The target is a TusE/DsrC/DsvC family sulfur relay protein from Gammaproteobacteria.

Target sequence: MSDSGDFIEQYDRPAVSDPSDPFAGLDPWDEEKARQLAAEEGIELTDDHWQILRALRAHYAEREGKLQAVETLRFMEEQVRSHQLKDLYKLFPNGPVRQATKIAGIPTPHEAVDPHFGSVM

Starting minibinder sequence: SALRDIFTDLYYILAEAPELRKEFVNRPWEFLEKYIPDEIIELFRKHRRAFMKFYREVKKVEEAAQ

The two are predicted to dock like this:
Amino acid sequence: MSDSGDFIEQYDRPAVSDPSDPFAGLDPWDEEKARQLAAEEGIELTDDHWQILRALRAHYAEREGKLQAVETLRFMEEQVRSHQLKDLYKLFPNGPVRQATKIAGIPTPHEAVDPHFGSVM
Amino acid sequence: SALRDIFTDLYYILAEAPELRKEFVNRPWEFLEKYIPDEIIELFRKHRRAFMKFYREVKKVEEAAQ
């Protein structure tokens, strides 16, 4: 009766068997997860943050999981009311592309390529 | 550290955006005043050696792209 419904979600997830799903292989994401990730970054999420985060996830899906850093930045800049890069930095002060993609639960552009830059000074 | 994270994020943006990269390399402090909040600029001024090291890394990317 209801005993098979709980396991259908586990086996019916298209994460690894559906290469067309841009969220395949990503951790589950919801508001609680986003707040947890934001807290790791020292950010308390406001309505302005949520507008950017939800728009960013929709954009990531539209781009079929293929986002570059500058494309991501320009998209987020359009989502802030002022359309000003400075206001985006005020929402994500330690790096808008990295912080926003992390909190949105999507891959950070170039995260798989390890830049030697961040290890100095 | 916050400084390292800011540099890493900005590095990838500039690596992908030749017009912004050229603007930054040619006039770095004017670029910062245009796009970066004053609080972050003050952090860069306080850690000037780290900022100049970051600047040189971006400049290498620009030179390699020419």
């Amino acid at each position: 009766m209801s005993d098979s419904g709980d396991f259908i979600e586990q086996y019916d997830r298209p994460a690894v068997s559906d290469p067309s799903d841009p969220f395949a292989g990503l951790d589950p994401w919801d508001e609680e997860k986003a707040r947890q990730l934001a807290a790791e970054e020292g950010i308390e999420l406001t309505d302005d943050h949520w507008q950017i985060l939800r728009a960013l996830r929709a954009h990531y899906a539209e781009r079929e999981g293929k986002l570059q850093a500058v494309e991501t930045l320009r998209f987020m800049e359009e989502q802030v009311r002022s359309h000003q890069l400075k206001d985006l930095y005020k929402l994500f002060p330690n790096g808008p592309v990295r912080q926003a993609t992390k909190i949105a639960g999507i891959p950070t552009p170039h995260e798989a390529v390890d830049p030697h830059f961040g290890s100095v000074m | 550290s916050a400084l390292r994270d800011i540099f890493t994020d900005l590095y990838y943006i500039l690596a992908e955006a030749p017009e912004l990269r050229k603007e930054f390399v040619n006039r770095p402090w004017e670029f910062l005043e245009k796009y970066i909040p004053d609080e972050i600029i003050e952090l860069f001024r306080k850690h000037r050696r780290a900022f100049m090291k970051f600047y040189r890394e971006v400049k290498k990317v620009e030179e390699a792209a020419q």

All structures here are computed rather than measured, so read every effect on binding as a prediction.

## Variant 1: positions 33 and 54

The variant combining Glu33 to Asp and Phe54 to Tyr is predicted to bind far less strongly than the starting design, our first baseline. No reliable complex emerges. In the baseline, Glu33 makes a backbone hydrogen bond to target Lys86, and Phe54 rests against target Phe117. Tyrosine's hydroxyl may suit that nonpolar contact poorly, though either substitution could be responsible.

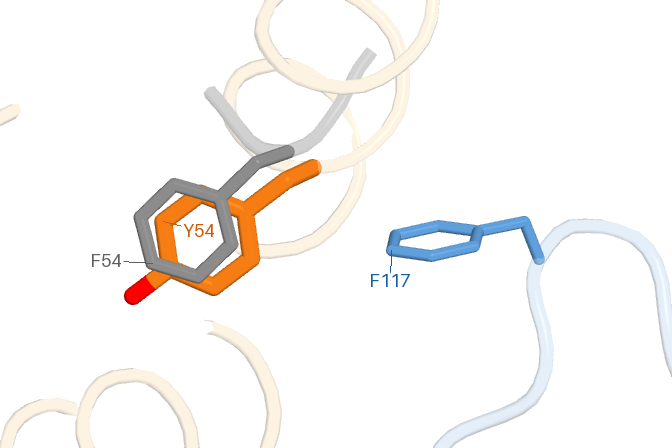
Phe54 to Tyr near target Phe117, with the old side chain gray, the new one orange and target residues blue. Throughout, dashed lines are the polar contacts of just the one model drawn; some don't hold up in repeat predictions, and the text doesn't count them.

## Variant 2: positions 5, 12 and 17

Changing Asp5 to Tyr, Tyr12 to Ser and Ala17 to Ile greatly weakens predicted binding, leaving the binder's placement uncertain. Tyrosine cannot keep Asp5's salt bridge to target Arg98, and serine is much smaller than the ring lying against target His110 and Pro115. Isoleucine may also crowd target Val70.

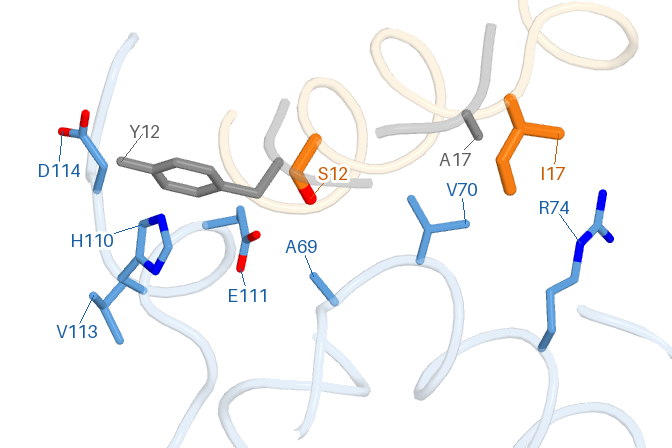
Tyr12 to Ser and Ala17 to Ile, with target Val70, His110 and Val113.

## Variant 3: positions 12 and 36

Tyr12 to Glu with Ile36 to Leu gives a predicted loss of affinity. Leu36 still meets target Tyr89. Glu12 hydrogen-bonds to target His110 but gives up tyrosine's contact with Pro115 and its bond to the Val113 backbone. Elsewhere, Asp5 loses its salt bridge and Asp9 lets go of target Val97, suggesting that the first helix sits less well.

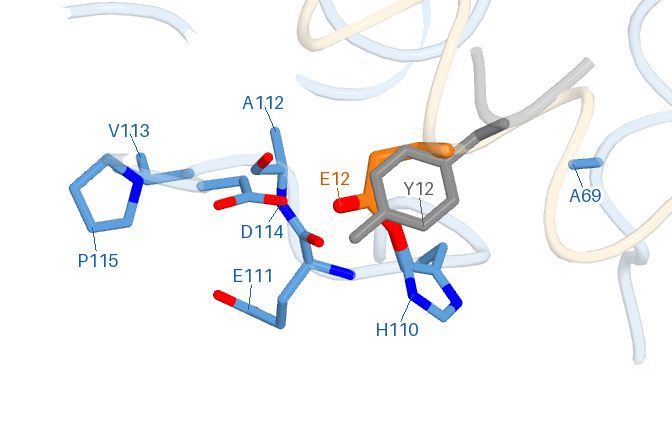
Tyr12 to Glu beside target His110, Glu111 and Ala112.

## Variant 4: positions 7 and 35

Putting Phe7 to His and Tyr35 to Val into the binder weakens its modeled binding. Val35 keeps the contact with target Leu85, but the more polar His7 has no lasting partner where phenylalanine touched target Phe117. That may explain the decline, along with a shift at target Val70, which gains binder Ile13 as a contact and loses Glu16.

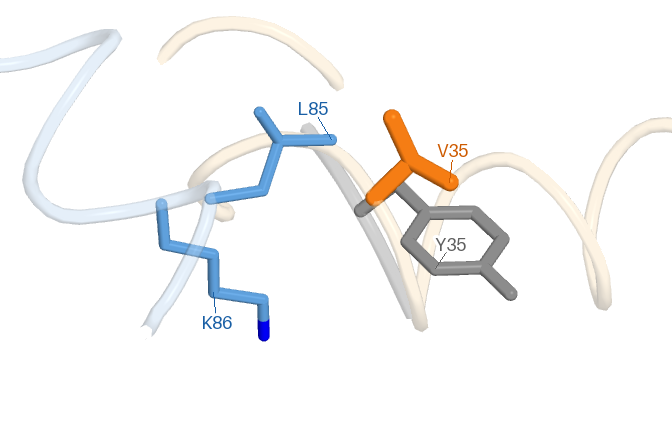
Tyr35 to Val next to target Leu85 and Lys86.

## Variant 5: positions 7 and 53

Carrying Phe7 to Trp and Lys53 to Glu, the binder is expected to attach less firmly, and it finds no convincing bound position. Tryptophan may be too bulky beside target Phe117, while glutamate reverses the charge of a side chain that lay against target Val120.

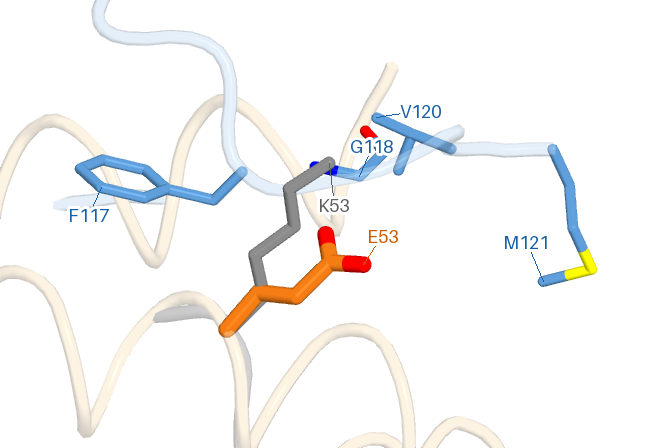
Lys53 to Glu near target Phe117 and Val120.

## Variant 6: positions 6 and 36

Together, Ile6 to Leu and Ile36 to Phe make the binder a far better predicted partner, and this variant becomes the baseline. Ile6 touched only Asn94 on the target. Leu6 also reaches Tyr89 and forms a backbone-to-backbone hydrogen bond with Asn94. Phe36, in a binder loop, keeps the Tyr89 contact, now with an aromatic ring. The pair plausibly fits more snugly around that tyrosine, but neither can be credited alone.

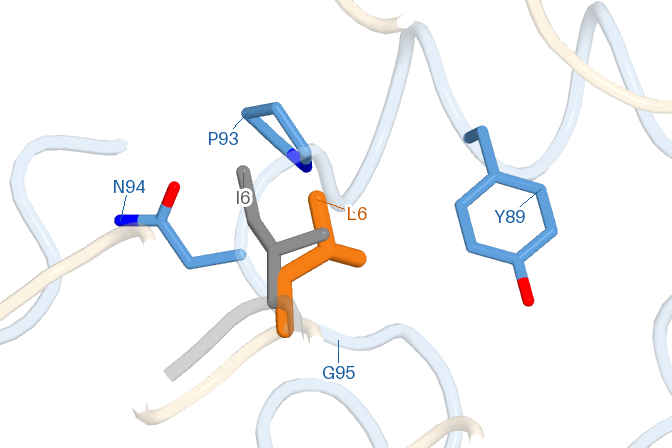
Ile6 to Leu beside target Tyr89 and Asn94.

## Variant 7: positions 16 and 54

The variant with Glu16 to Lys and Phe54 to Val is expected to bind much less strongly, and its docking is unresolved. Glu16 hydrogen-bonds to target His110 and the backbone of Ala69 and Val70. Lysine cannot accept hydrogen bonds as a carboxylate does, and valine offers target Phe117 less surface than phenylalanine.

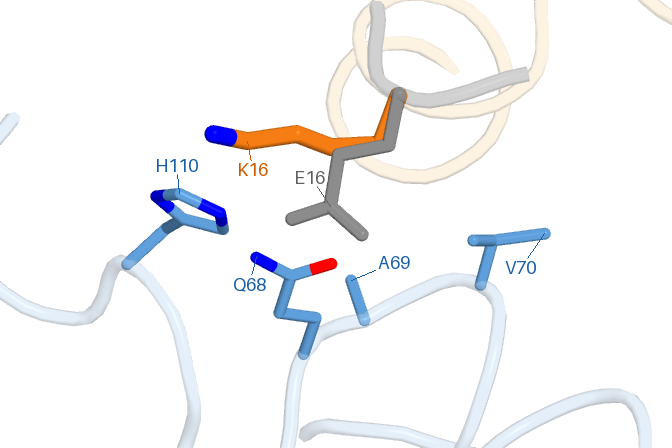
Glu16 to Lys, overlaid on the baseline pose, with target Ala69, Val70 and His110.

## Variant 8: positions 9 and 16

The predicted consequence of Asp9 to Asn and Glu16 to Asn is sharply weakened binding, with no trustworthy pose. Asp9 hydrogen-bonds to the backbone of target Val97 and Arg98, much as Glu16 does at Ala69 and Val70. Neutral amides are likely poorer partners for these backbone NH groups, and Asn16 also has a shorter reach.

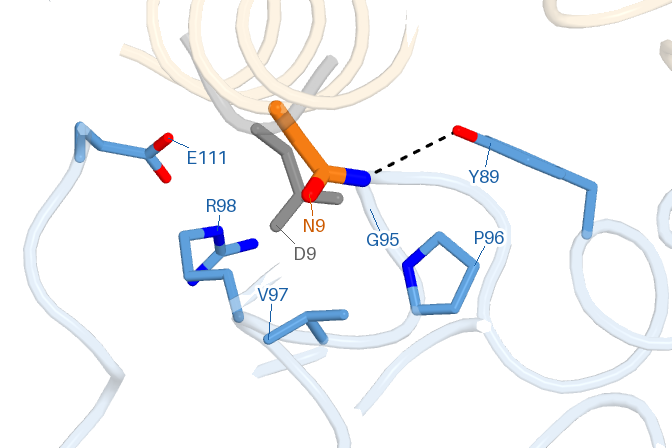
Asp9 to Asn near target Gly95, Val97 and Arg98.

## Variant 9: positions 36 and 54

Phe36 to Gln with Phe54 to Leu brings a large predicted affinity loss. The model cannot settle on a complex. Both substitutions remove a ring that met a target ring, Tyr89 for position 36 and Phe117 for position 54, so lost aromatic packing is a plausible cause.

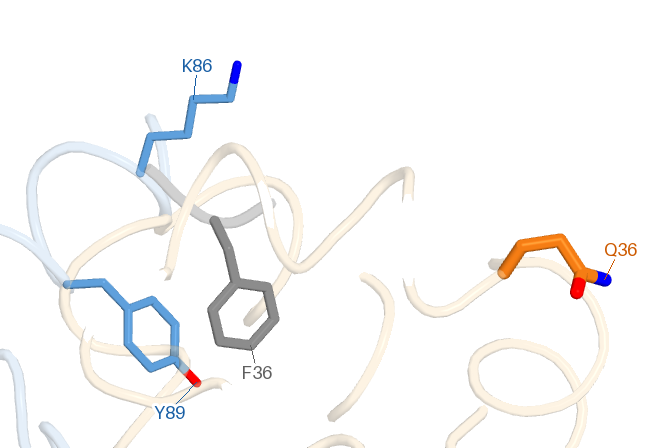
Phe36 to Gln, overlaid on the baseline pose, with target Lys86 and Tyr89.

## Variant 10: positions 5, 37 and 57

Introducing Asp5 to Gln, Pro37 to Tyr and Glu57 to Leu severely weakens computed binding, and the bound arrangement becomes unclear. Glutamine lacks the charge to pair with target Arg98. Tyrosine replaces a compact, rigid loop residue nestled against target Lys86, Tyr89 and Lys90, while Leu57 alters a contact with target Phe117. Any of these could contribute.

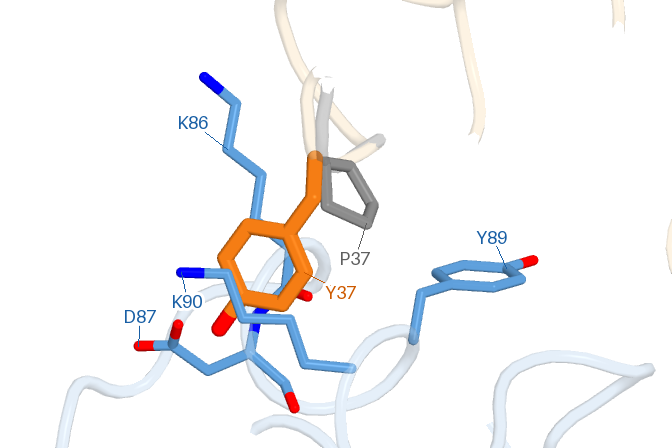
Pro37 to Tyr, overlaid on the baseline pose, with target Lys86, Tyr89 and Lys90.

## Variant 11: positions 7, 12 and 13

With Phe7 to Leu, Tyr12 to Asn and Ile13 to Val, the binder is expected to attach more firmly, making this the new baseline. Leu7 keeps a nonpolar contact with target Phe117. Asn12 touches target Ala112 in place of tyrosine's partners, and Val13 retains target Leu73 while trading Val97 for Ala69. Smaller side chains may let the first helix seat better, though the contacts alone do not explain the gain.

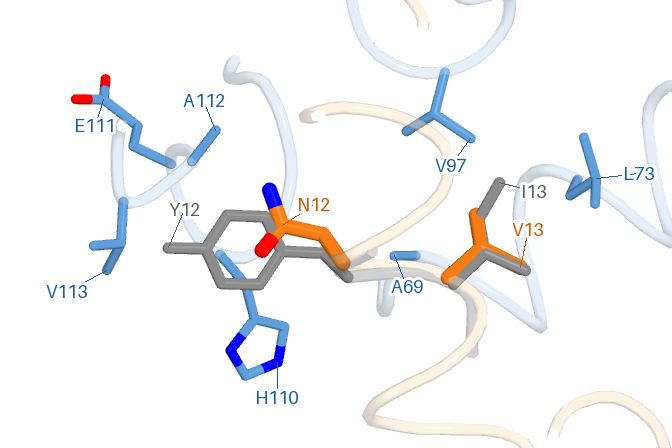
Ile13 to Val and Tyr12 to Asn, with target Ala69, Leu73 and Ala112.

## Variant 12: positions 9 and 12

Asp9 to Trp and Asn12 to Trp make predicted binding far worse, with no dependable placement on the target. Tryptophan cannot reproduce Asp9's hydrogen bonds to the target backbone, and a second large ring may crowd target Ala112.

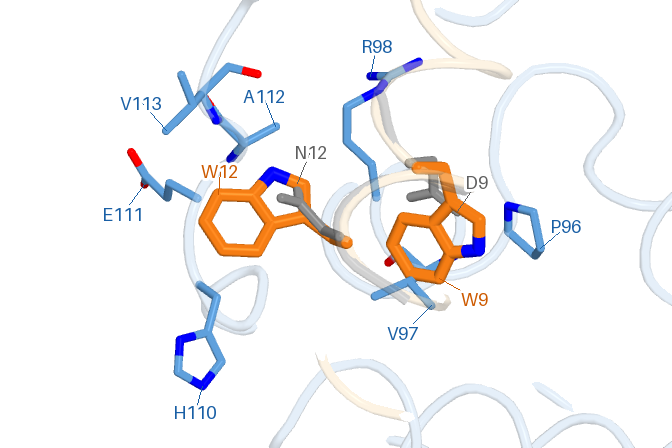
Asp9 to Trp and Asn12 to Trp, overlaid on the baseline pose, with target Val97, Arg98 and Ala112.

## Variant 13: positions 7 and 16

The variant pairing Leu7 to Ala with Glu16 to Lys is predicted to bind less strongly. Ala7 still touches target Phe117 and adds Met121. Lys16 lies against target Glu111, abandoning glutamate's hydrogen bonds to Ala69, Val70 and His110. Their loss seems the likelier cause, and new contacts from binder Leu3, Asn12 and Lys53 evidently do not compensate.

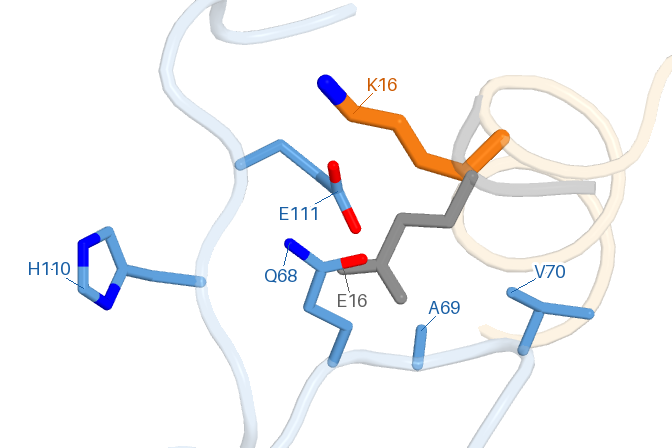
Glu16 to Lys among target Ala69, Val70, His110 and Glu111.

## Variant 14: positions 4 and 53

The modeled result of Arg4 to Ser and Lys53 to Met is essentially preserved binding, and the baseline stays. Ser4 only grazes target Phe117 and Gly118, losing arginine's salt bridge to Asp114. Met53 makes no persistent contact, whereas lysine hydrogen-bonded to the backbone of target Pro115 and His116. These polar links may add little because water competes for them.

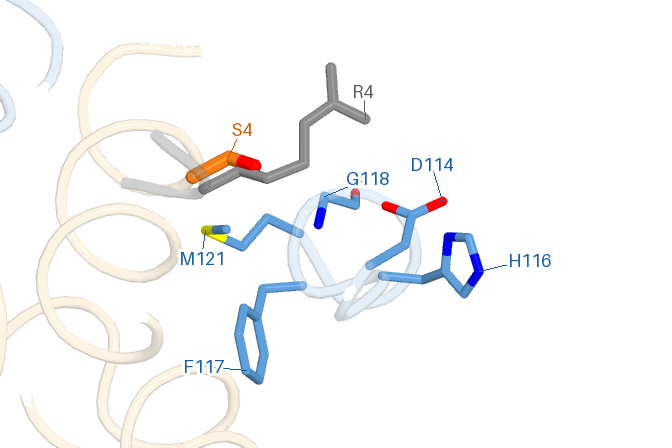
Arg4 to Ser near target Asp114, Phe117 and Gly118.

## Variant 15: positions 12 and 35

Asn12 to Val with Tyr35 to Asp produces a steep predicted drop in affinity and no well-defined complex. Aspartate puts a charge where tyrosine lay against the nonpolar target Leu85. Valine's branched side chain may also fit awkwardly beside target Ala112.

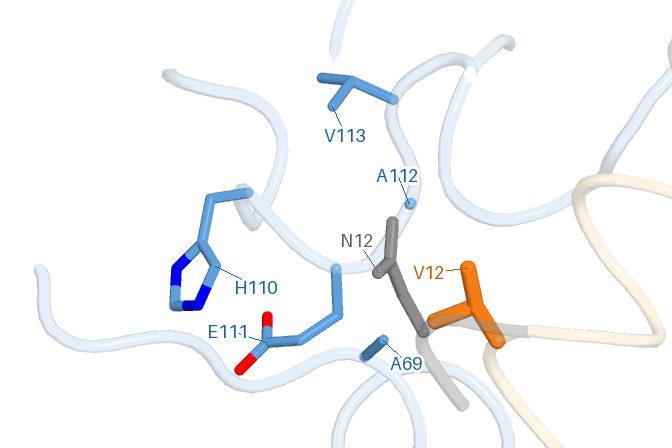
Asn12 to Val beside target Glu111 and Ala112.

## Variant 16: positions 36 and 54

Placing Phe36 to Trp and Phe54 to Tyr in the binder greatly weakens predicted binding, leaving its position in doubt. Both residues stay aromatic, so a ring alone seems insufficient. Extra bulk at target Tyr89 or a hydroxyl near target Phe117 could be the obstacle.

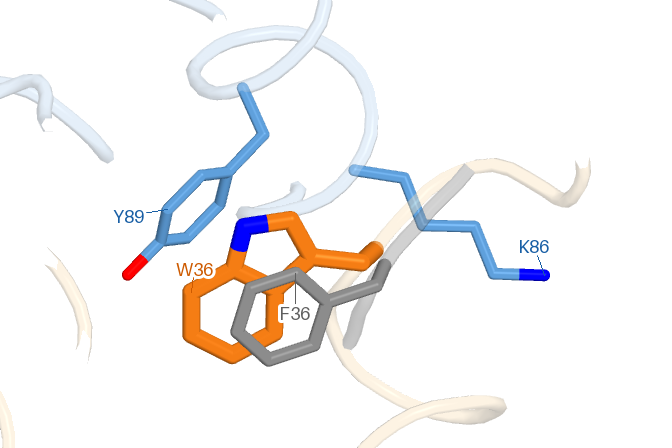
Phe36 to Trp, overlaid on the baseline pose, with target Lys86 and Tyr89.

## What this target wants

The best design is variant 11, which carries Ile6 to Leu, Phe7 to Leu, Tyr12 to Asn, Ile13 to Val and Ile36 to Phe. It has a confidently modeled interface and is predicted to bind far better than the start.

Final sequence: SALRDLLTDLYNVLAEAPELRKEFVNRPWEFLEKYFPDEIIELFRKHRRAFMKFYREVKKVEEAAQ

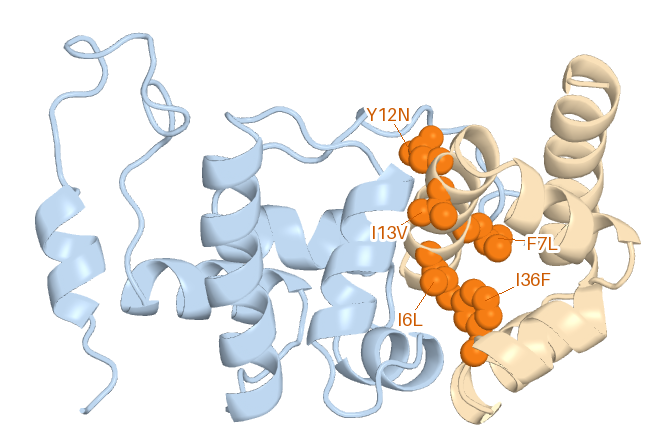
The final complex, with the target pale blue, the binder pale orange and side chains that differ from the start as orange spheres.

The predictions favor acidic anchors along the binder's first helix: Asp9 for the target backbone at Val97 and Arg98, Glu16 for the backbone at Ala69 and Val70, and Asp5 for the charge of Arg98. Alongside these, modestly sized Asn12 and Val13 fit well.

They also favor well-fitted nonpolar packing around two target rings. Tyr89 takes binder Leu6, Phe36 and Pro37, with Tyr35 nearby on target Leu85. Phe117 takes binder Leu7 and Phe54, and every variant replacing Phe54 fares far worse. Binder Arg4 and Lys53 look more negotiable.

Because substitutions always come in groups, these preferences remain inferences. They argue against neutralizing or reversing the acidic anchors, placing polar side chains at binder positions 7, 35 and 36, and forcing tryptophan into the interface.